The binder covered a largely hydrophobic surface, edged by polar and charged loop residues, on an HTH cro/C1-type domain-containing protein from Eubacteriales. The binder itself was a helical minibinder of 86 residues. All structures and effects here came from comparing computed models, and none was measured.

Target sequence: MTINQAFSIRVRAILKEKKMTQYRLEQATGLYHSTMTSILGAKTKASNFKSMALIIRALGYTVTDFFNDPVFDLDNLEIE

Starting binder sequence: SRRRRERRLRRFLRRIRRRIDELRARFAGDPDGARILRIADEKLREIDAFLAIRPFSDEVYARAKALVWMAVAFYRGVEDGYFDDQ

Predicted complex (target, then binder):
């Protein structure tokens, strides 16, 4: 699993739990709709560290708590 | 086990460090790429500091894991040609 795939899975799960729309996340982060759609669709070239940090903060998480989830087990991490 | 987790984490860090070094050489003439790769290297040094903490606890592991995933996100962004948020 790539980091983009794992990130998308985790963000989608949090949005569902909080009953928060993609639109509200876009407003909270300032990210363009196309950028957010690419991130949530796990497109490899749409994600960067800045966008990820904005999203994590907007969802109300610390970095440590966001990644403290089974989807981010190191056994799932693909490294080229 | 905790020892197995630590060995696996250190193996990942060595691979990530090697990849970052390769990318820094490749992007030496690109200031935006070089800056992002320096940030990734700083994250690796933070992880080294966390791994020096004894005993190796679940909390130390969770923090180190988060930093590993962030470091991978940084260098993959450079490798995929994405340097800034649009």
């Amino acid at each position: 699993m790539t980091i983009n795939q794992a990130f998308s899975i985790r963000v989608r799960a949090i949005l569902k739990e909080k009953k928060m729309t993609q639109y509200r996340l876009e407003q909270a982060t300032g990210l363009y709709h196309s950028t957010m759609t690419s991130i949530l669709g796990a497109k490899t070239k749409a994600s960067n560290f800045k966008s990820m940090a904005l999203i994590i903060r907007a969802l109300g998480y610390t970095v440590t708590d966001f990644f403290n989830d089974p989807v981010f087990d190191l056994d799932n991490l693909e490294i080229e | 086990s905790r020892r197995r987790r630590e060995r696996r984490l250190r193996r990942f860090l060595r691979r990530i460090r090697r990849r970052i070094d390769e990318l820094r050489a490749r992007f030496a003439g690109d200031p935006d790429g070089a800056r992002i790769l320096r940030i990734a290297d700083e994250k690796l040094r933070e992880i080294d500091a966390f791994l020096a903490i004894r005993p190796f606890s679940d909390e130390v592991y969770a923090r180190a894991k988060a930093l590993v995933w962030m470091a991978v996100a940084f260098y993959r962004g450079v490798e995929d040609g994405y340097f800034d948020d649009q």

At the start, the binder's third helix lay across target Phe49, Val63, Phe67, Phe72, Leu74 and Leu77. Its first helix covered target Leu74 and Ile79, and binder Arg8 formed a salt bridge with target Asp75. Each mutant was made from the working design, meaning the best design up to that point.

## Val72Trp

Binder Val72, in the third helix, rested against target Leu77. Val72Trp was predicted to reduce affinity and was dropped. The mutant could not be placed reliably on the target, perhaps because the indole needed more room than the site offered.

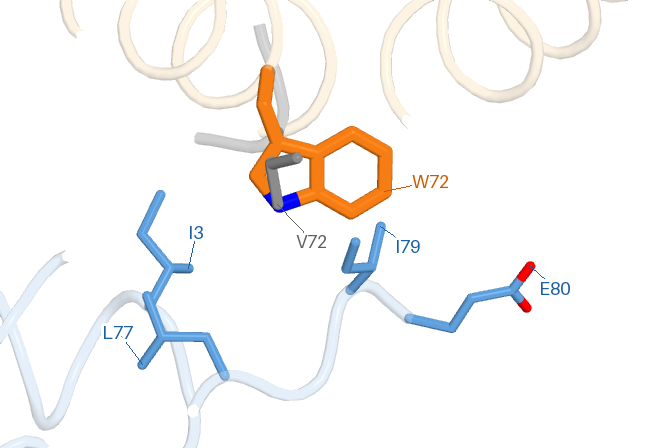
Val72Trp near target Ile3, Leu77, Ile79 and Glu80, with the old side chain gray, the new one orange and target residues blue. Throughout, dashed lines are the polar contacts of just the one model drawn; the discussion ignores those that don't recur across predictions.

## Arg63Glu

Binder Arg63, in the third helix, only grazed target Thr64. With Arg63Glu, the modelled grip was tighter, and this became the working design. Glutamate also just brushed Thr64, while binder Arg19 and Tyr75 gained contacts with target Ile79. Removing a positive charge may have suited this acidic part of the target.

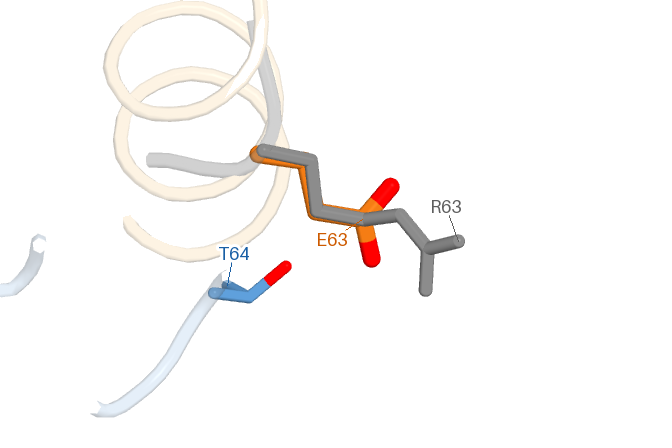
Arg63Glu beside target Thr64.

## Lys65Phe and Asp84Trp

Binder Lys65, in the third helix, lay against target Phe72 and Leu74. Asp84, in the binder's tail, touched target Asn48 and hydrogen-bonded to the backbone of Phe49 and Lys50. Together, Lys65Phe and Asp84Trp rendered the binder far less potent in the prediction and were discarded. No dependable binding arrangement emerged. Added bulk or lost hydrogen bonds could have been responsible, but neither replacement was tested alone.

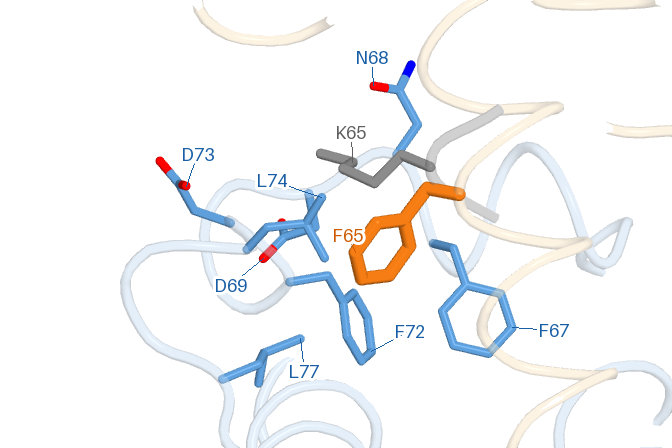
Lys65Phe among target residues including Phe67, Phe72 and Leu74.

## Tyr61Ala

Binder Tyr61, in the third helix, made glancing contact with target Leu74. The truncation Tyr61Ala weakened predicted binding and was not kept. Alanine had no consistent target contact, and binder Arg19 lost target Ile79. The ring may have helped shelter the hydrophobic patch.

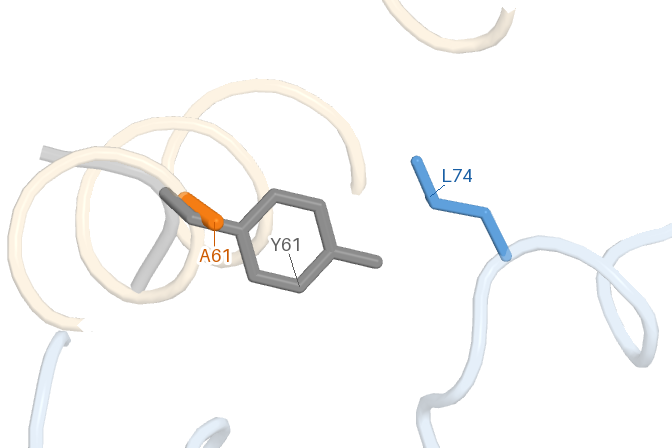
Tyr61Ala beside target Leu74.

## Tyr61Glu and Lys65Ala

Binder Tyr61 skimmed target Leu74, while binder Lys65 covered both Leu74 and Phe72. Modelling Tyr61Glu with Lys65Ala suggested far poorer binding, so both were dropped. The complex had no trustworthy geometry. The pair plausibly removed nonpolar cover while adding negative charge near an acidic loop, though the two effects could not be separated.

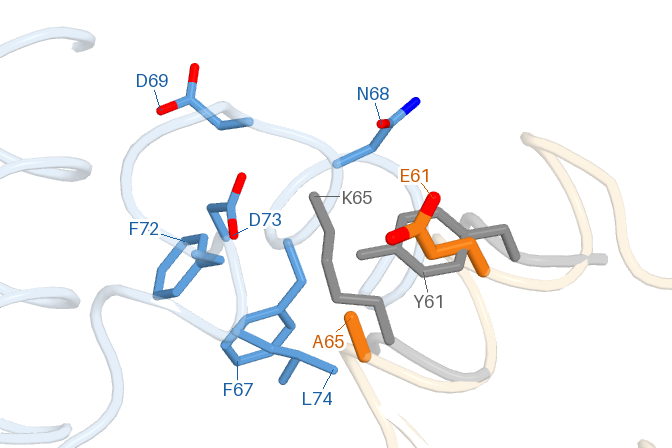
Tyr61Glu and Lys65Ala near target Asp69, Phe72, Asp73 and Leu74.

## Ala66Tyr

Binder Ala66, in the third helix, sat against target Phe67. Ala66Tyr was computed to be roughly neutral for affinity, and alanine stayed. Tyrosine reached target Val63 as well as Phe67, but binder Met70 lost Val63. These and other contact shifts may have cancelled out.

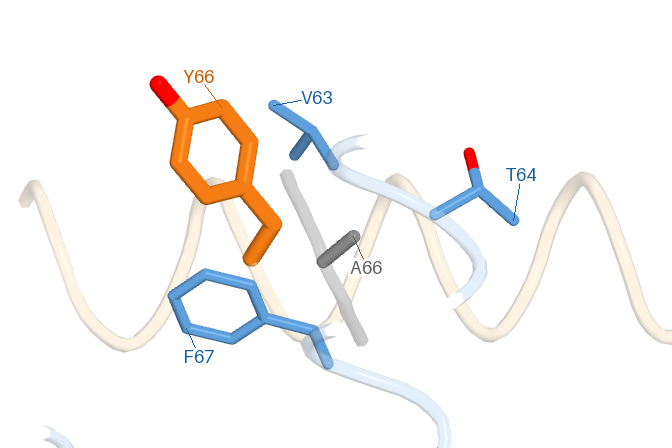
Ala66Tyr with target Val63, Thr64 and Phe67.

## Glu63Val

Binder Glu63 lay just within reach of target Thr64. The predicted grip of Glu63Val was far looser, and glutamate remained. The binder's placement became uncertain. Valine is nonpolar and a relatively poor helix former, either of which could have hurt at this peripheral position.

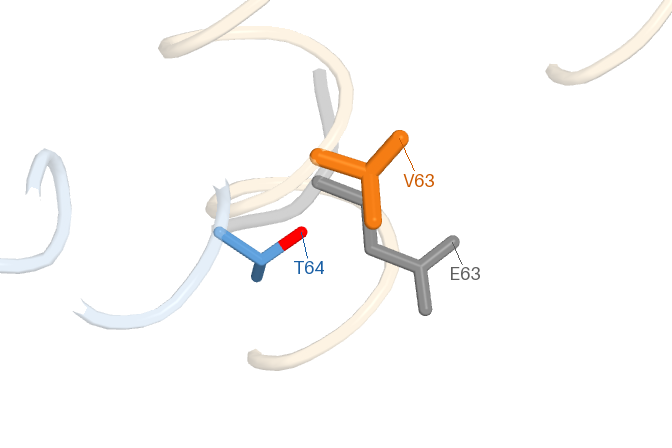
Glu63Val beside target Thr64.

## Arg76Met

Binder Arg76, late in the third helix, lightly touched target Ile79 and Glu80. Arg76Met rendered the modelled binder far less potent and was rejected. No reliable complex was obtained. Such light contacts hardly explained the loss, although attraction between arginine and the target's acidic end may have mattered.

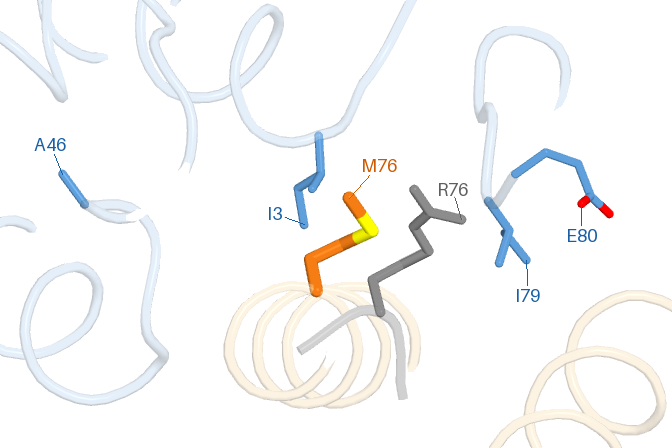
Arg76Met with target Ile3, Ala46, Ile79 and Glu80.

## Tyr75Lys

Binder Tyr75, in the third helix, hydrogen-bonded to the backbone of target Ile79. The aromatic-to-charged replacement Tyr75Lys weakened computed binding, so tyrosine stayed. Lysine kept a hydrogen bond to that backbone and also leaned on Ile79, while binder Arg19 lost its contact there. The contacts did not clearly explain the decline.

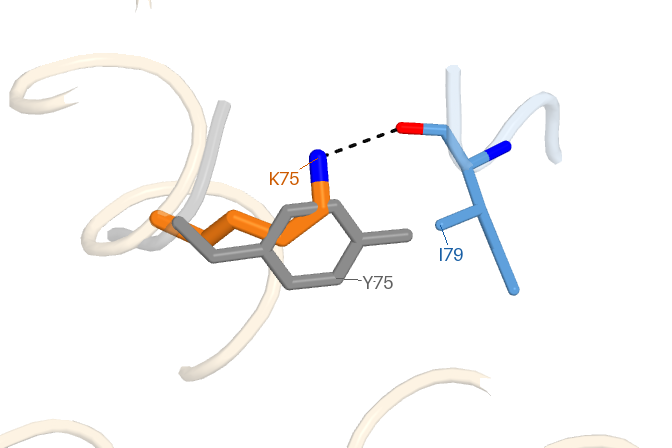
Tyr75Lys beside target Ile79.

## Glu63Asn

Binder Glu63 had only marginal contact with target Thr64. Modelling Glu63Asn suggested essentially unchanged binding, and the working design kept glutamate. Asparagine hydrogen-bonded to Thr64 with no net benefit. Alongside arginine and valine, this implied that the position favored a polar side chain without positive charge, and that negative charge was optional.

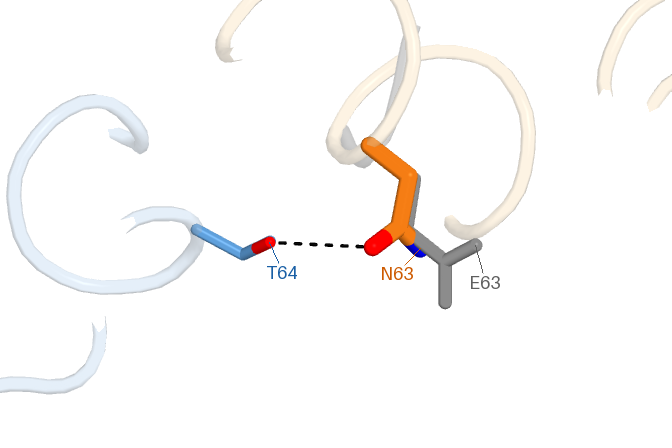
Glu63Asn beside target Thr64.

## Trp69Tyr

Binder Trp69, midway along the third helix, nestled among target Ile3, Ala6, Phe67, Phe72 and Leu77 and hydrogen-bonded to the Phe72 backbone. Trp69Tyr was predicted to enhance affinity and was carried forward. Tyrosine preserved the hydrogen bond and most of the packing, exchanging target Ala6 for Leu74, and binder Ala62 reached target Asn68. The smaller ring may have let the helix settle more comfortably.

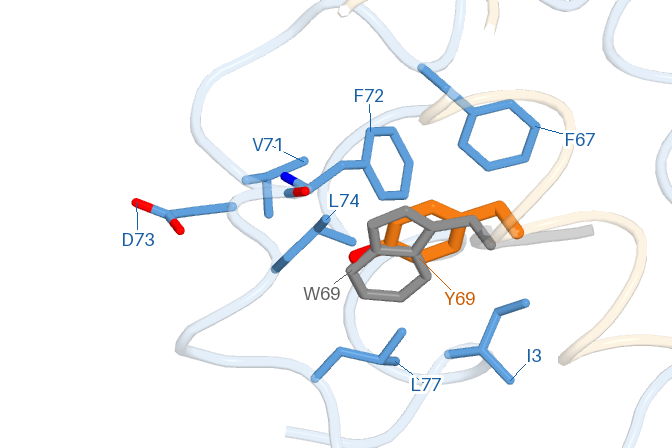
Trp69Tyr among target Ile3, Phe67, Phe72, Leu74 and Leu77.

## Arg19Lys and Asp80His

Binder Arg19, in the first helix, now only brushed target Ile79 and Glu80. Binder Asp80, near the end of the third helix, met target Lys45 and Ala46. With Arg19Lys and Asp80His, the computed grip was tighter, and both entered the working design. Lysine still grazed Ile79, and histidine kept aspartate's partners. Binder Arg76 gained a hydrogen bond to the target Lys45 backbone, while some tail contacts disappeared. A better fit along that target loop was plausible, but neither replacement could be credited alone.

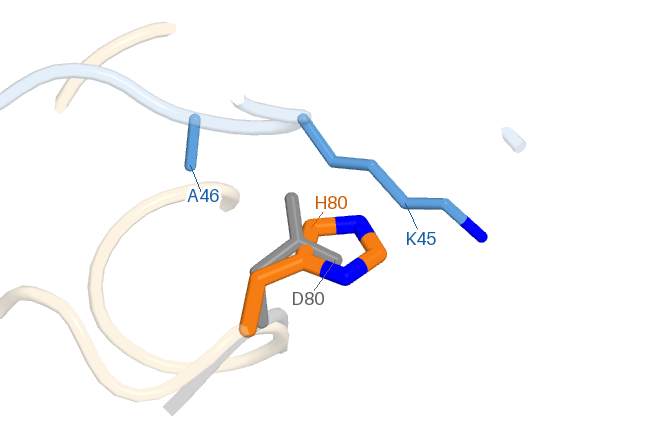
Asp80His with target Lys45 and Ala46.

## Ile16Ala

Binder Ile16, in the first helix, had only faint contact with target Ile79 at this stage. Ile16Ala was predicted to render the binder far less potent and was discarded. Alanine still skimmed Ile79, but binder Tyr69 lost target Leu74 and binder Tyr82 lost target Thr44. Isoleucine may have braced the binder's helices, giving it influence beyond its direct contact.

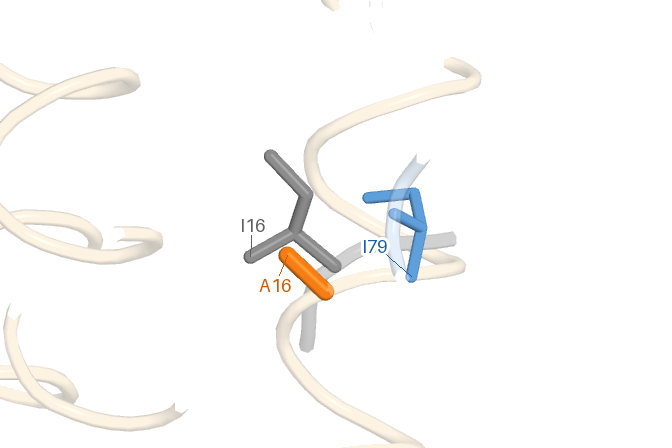
Ile16Ala beside target Ile79.

## Ala73Met

Binder Ala73, in the third helix, rested on target Phe49. The enlargement Ala73Met greatly weakened modelled binding, and alanine was retained. Methionine additionally touched target Ile3, Met52 and Phe67, but binder Tyr69 lost target Leu74, and binder Tyr75 lost its hydrogen bond to target Ile79. The longer side chain probably wedged the helix out of position despite its extra contacts.

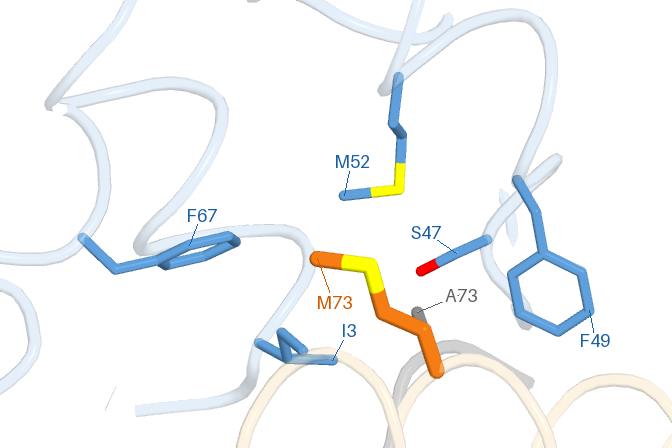
Ala73Met among target Ile3, Ser47, Phe49, Met52 and Phe67.

## Tyr82Asn

Binder Tyr82, in the tail, lay against target Thr44 and Ala46. Modelling Tyr82Asn suggested better binding, and it joined the working design. Asparagine only brushed target Ala46, Ser47 and Asn48. However, the backbone of binder Ala73 gained a hydrogen bond to target Ser47, and binder Ile16 closed on target Ile79, although binder Arg76 lost a hydrogen bond to the target Glu80 backbone. Removing the ring may have allowed a closer approach.

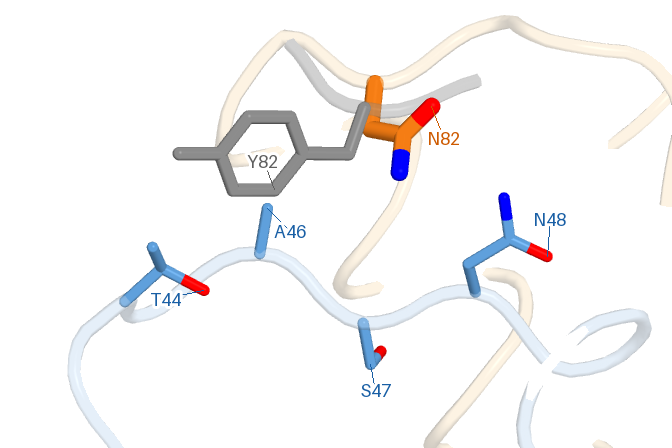
Tyr82Asn with target Thr44, Ala46, Ser47 and Asn48.

## Val72Leu

Binder Val72 now sat against target Ile3. Val72Leu was computed to reduce affinity sharply and was dropped. Leucine touched both Ile3 and Leu77, but the hydrogen bond from binder Ala73 to target Ser47 vanished, as did the packing of binder Ile16 against target Ile79. As with tryptophan, extra bulk here seemed to disturb how the helix sat.

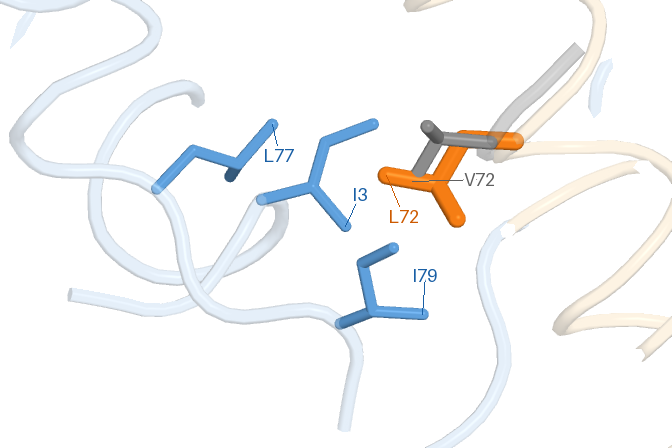
Val72Leu with target Ile3, Leu77 and Ile79.

## The resulting design

The best design overall carried Arg19Lys, Arg63Glu, Trp69Tyr, Asp80His and Tyr82Asn. It was predicted to bind far better than the starting design, with a confidently modelled interface.

Final binder sequence: SRRRRERRLRRFLRRIRRKIDELRARFAGDPDGARILRIADEKLREIDAFLAIRPFSDEVYAEAKALVYMAVAFYRGVEHGNFDDQ

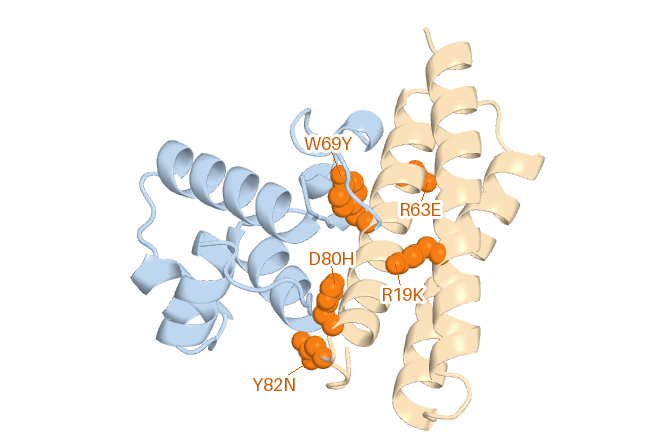
The whole final complex, with the target pale blue, the binder pale orange and side chains that differ from the start as orange spheres.

## What the predictions favored

The predictions favored a closely seated third helix centered on binder Tyr69, whose ring met the target's hydrophobic patch while its hydroxyl could reach the Phe72 backbone. Binder Met70 and Phe74 supplied nonpolar cover for target Phe49, and binder Lys65 lay across target Phe72 and Leu74. From the binder's first helix, Phe12 and Ile16 covered target Ile79, and Arg8 paired with target Asp75.

Around this core, the models preferred glutamate or asparagine at binder position 63, asparagine over tyrosine at 82, and Lys19 with His80 as a pair. They also favored keeping binder Tyr75 and Arg76, which hydrogen-bonded to the target backbone. They disfavored stripping lightly contacting binder residues such as Ile16 and Tyr61 to alanine. They also disfavored enlarging binder Val72 or Ala73, where small nonpolar side chains gave better predicted binding than larger ones that touched more of the target.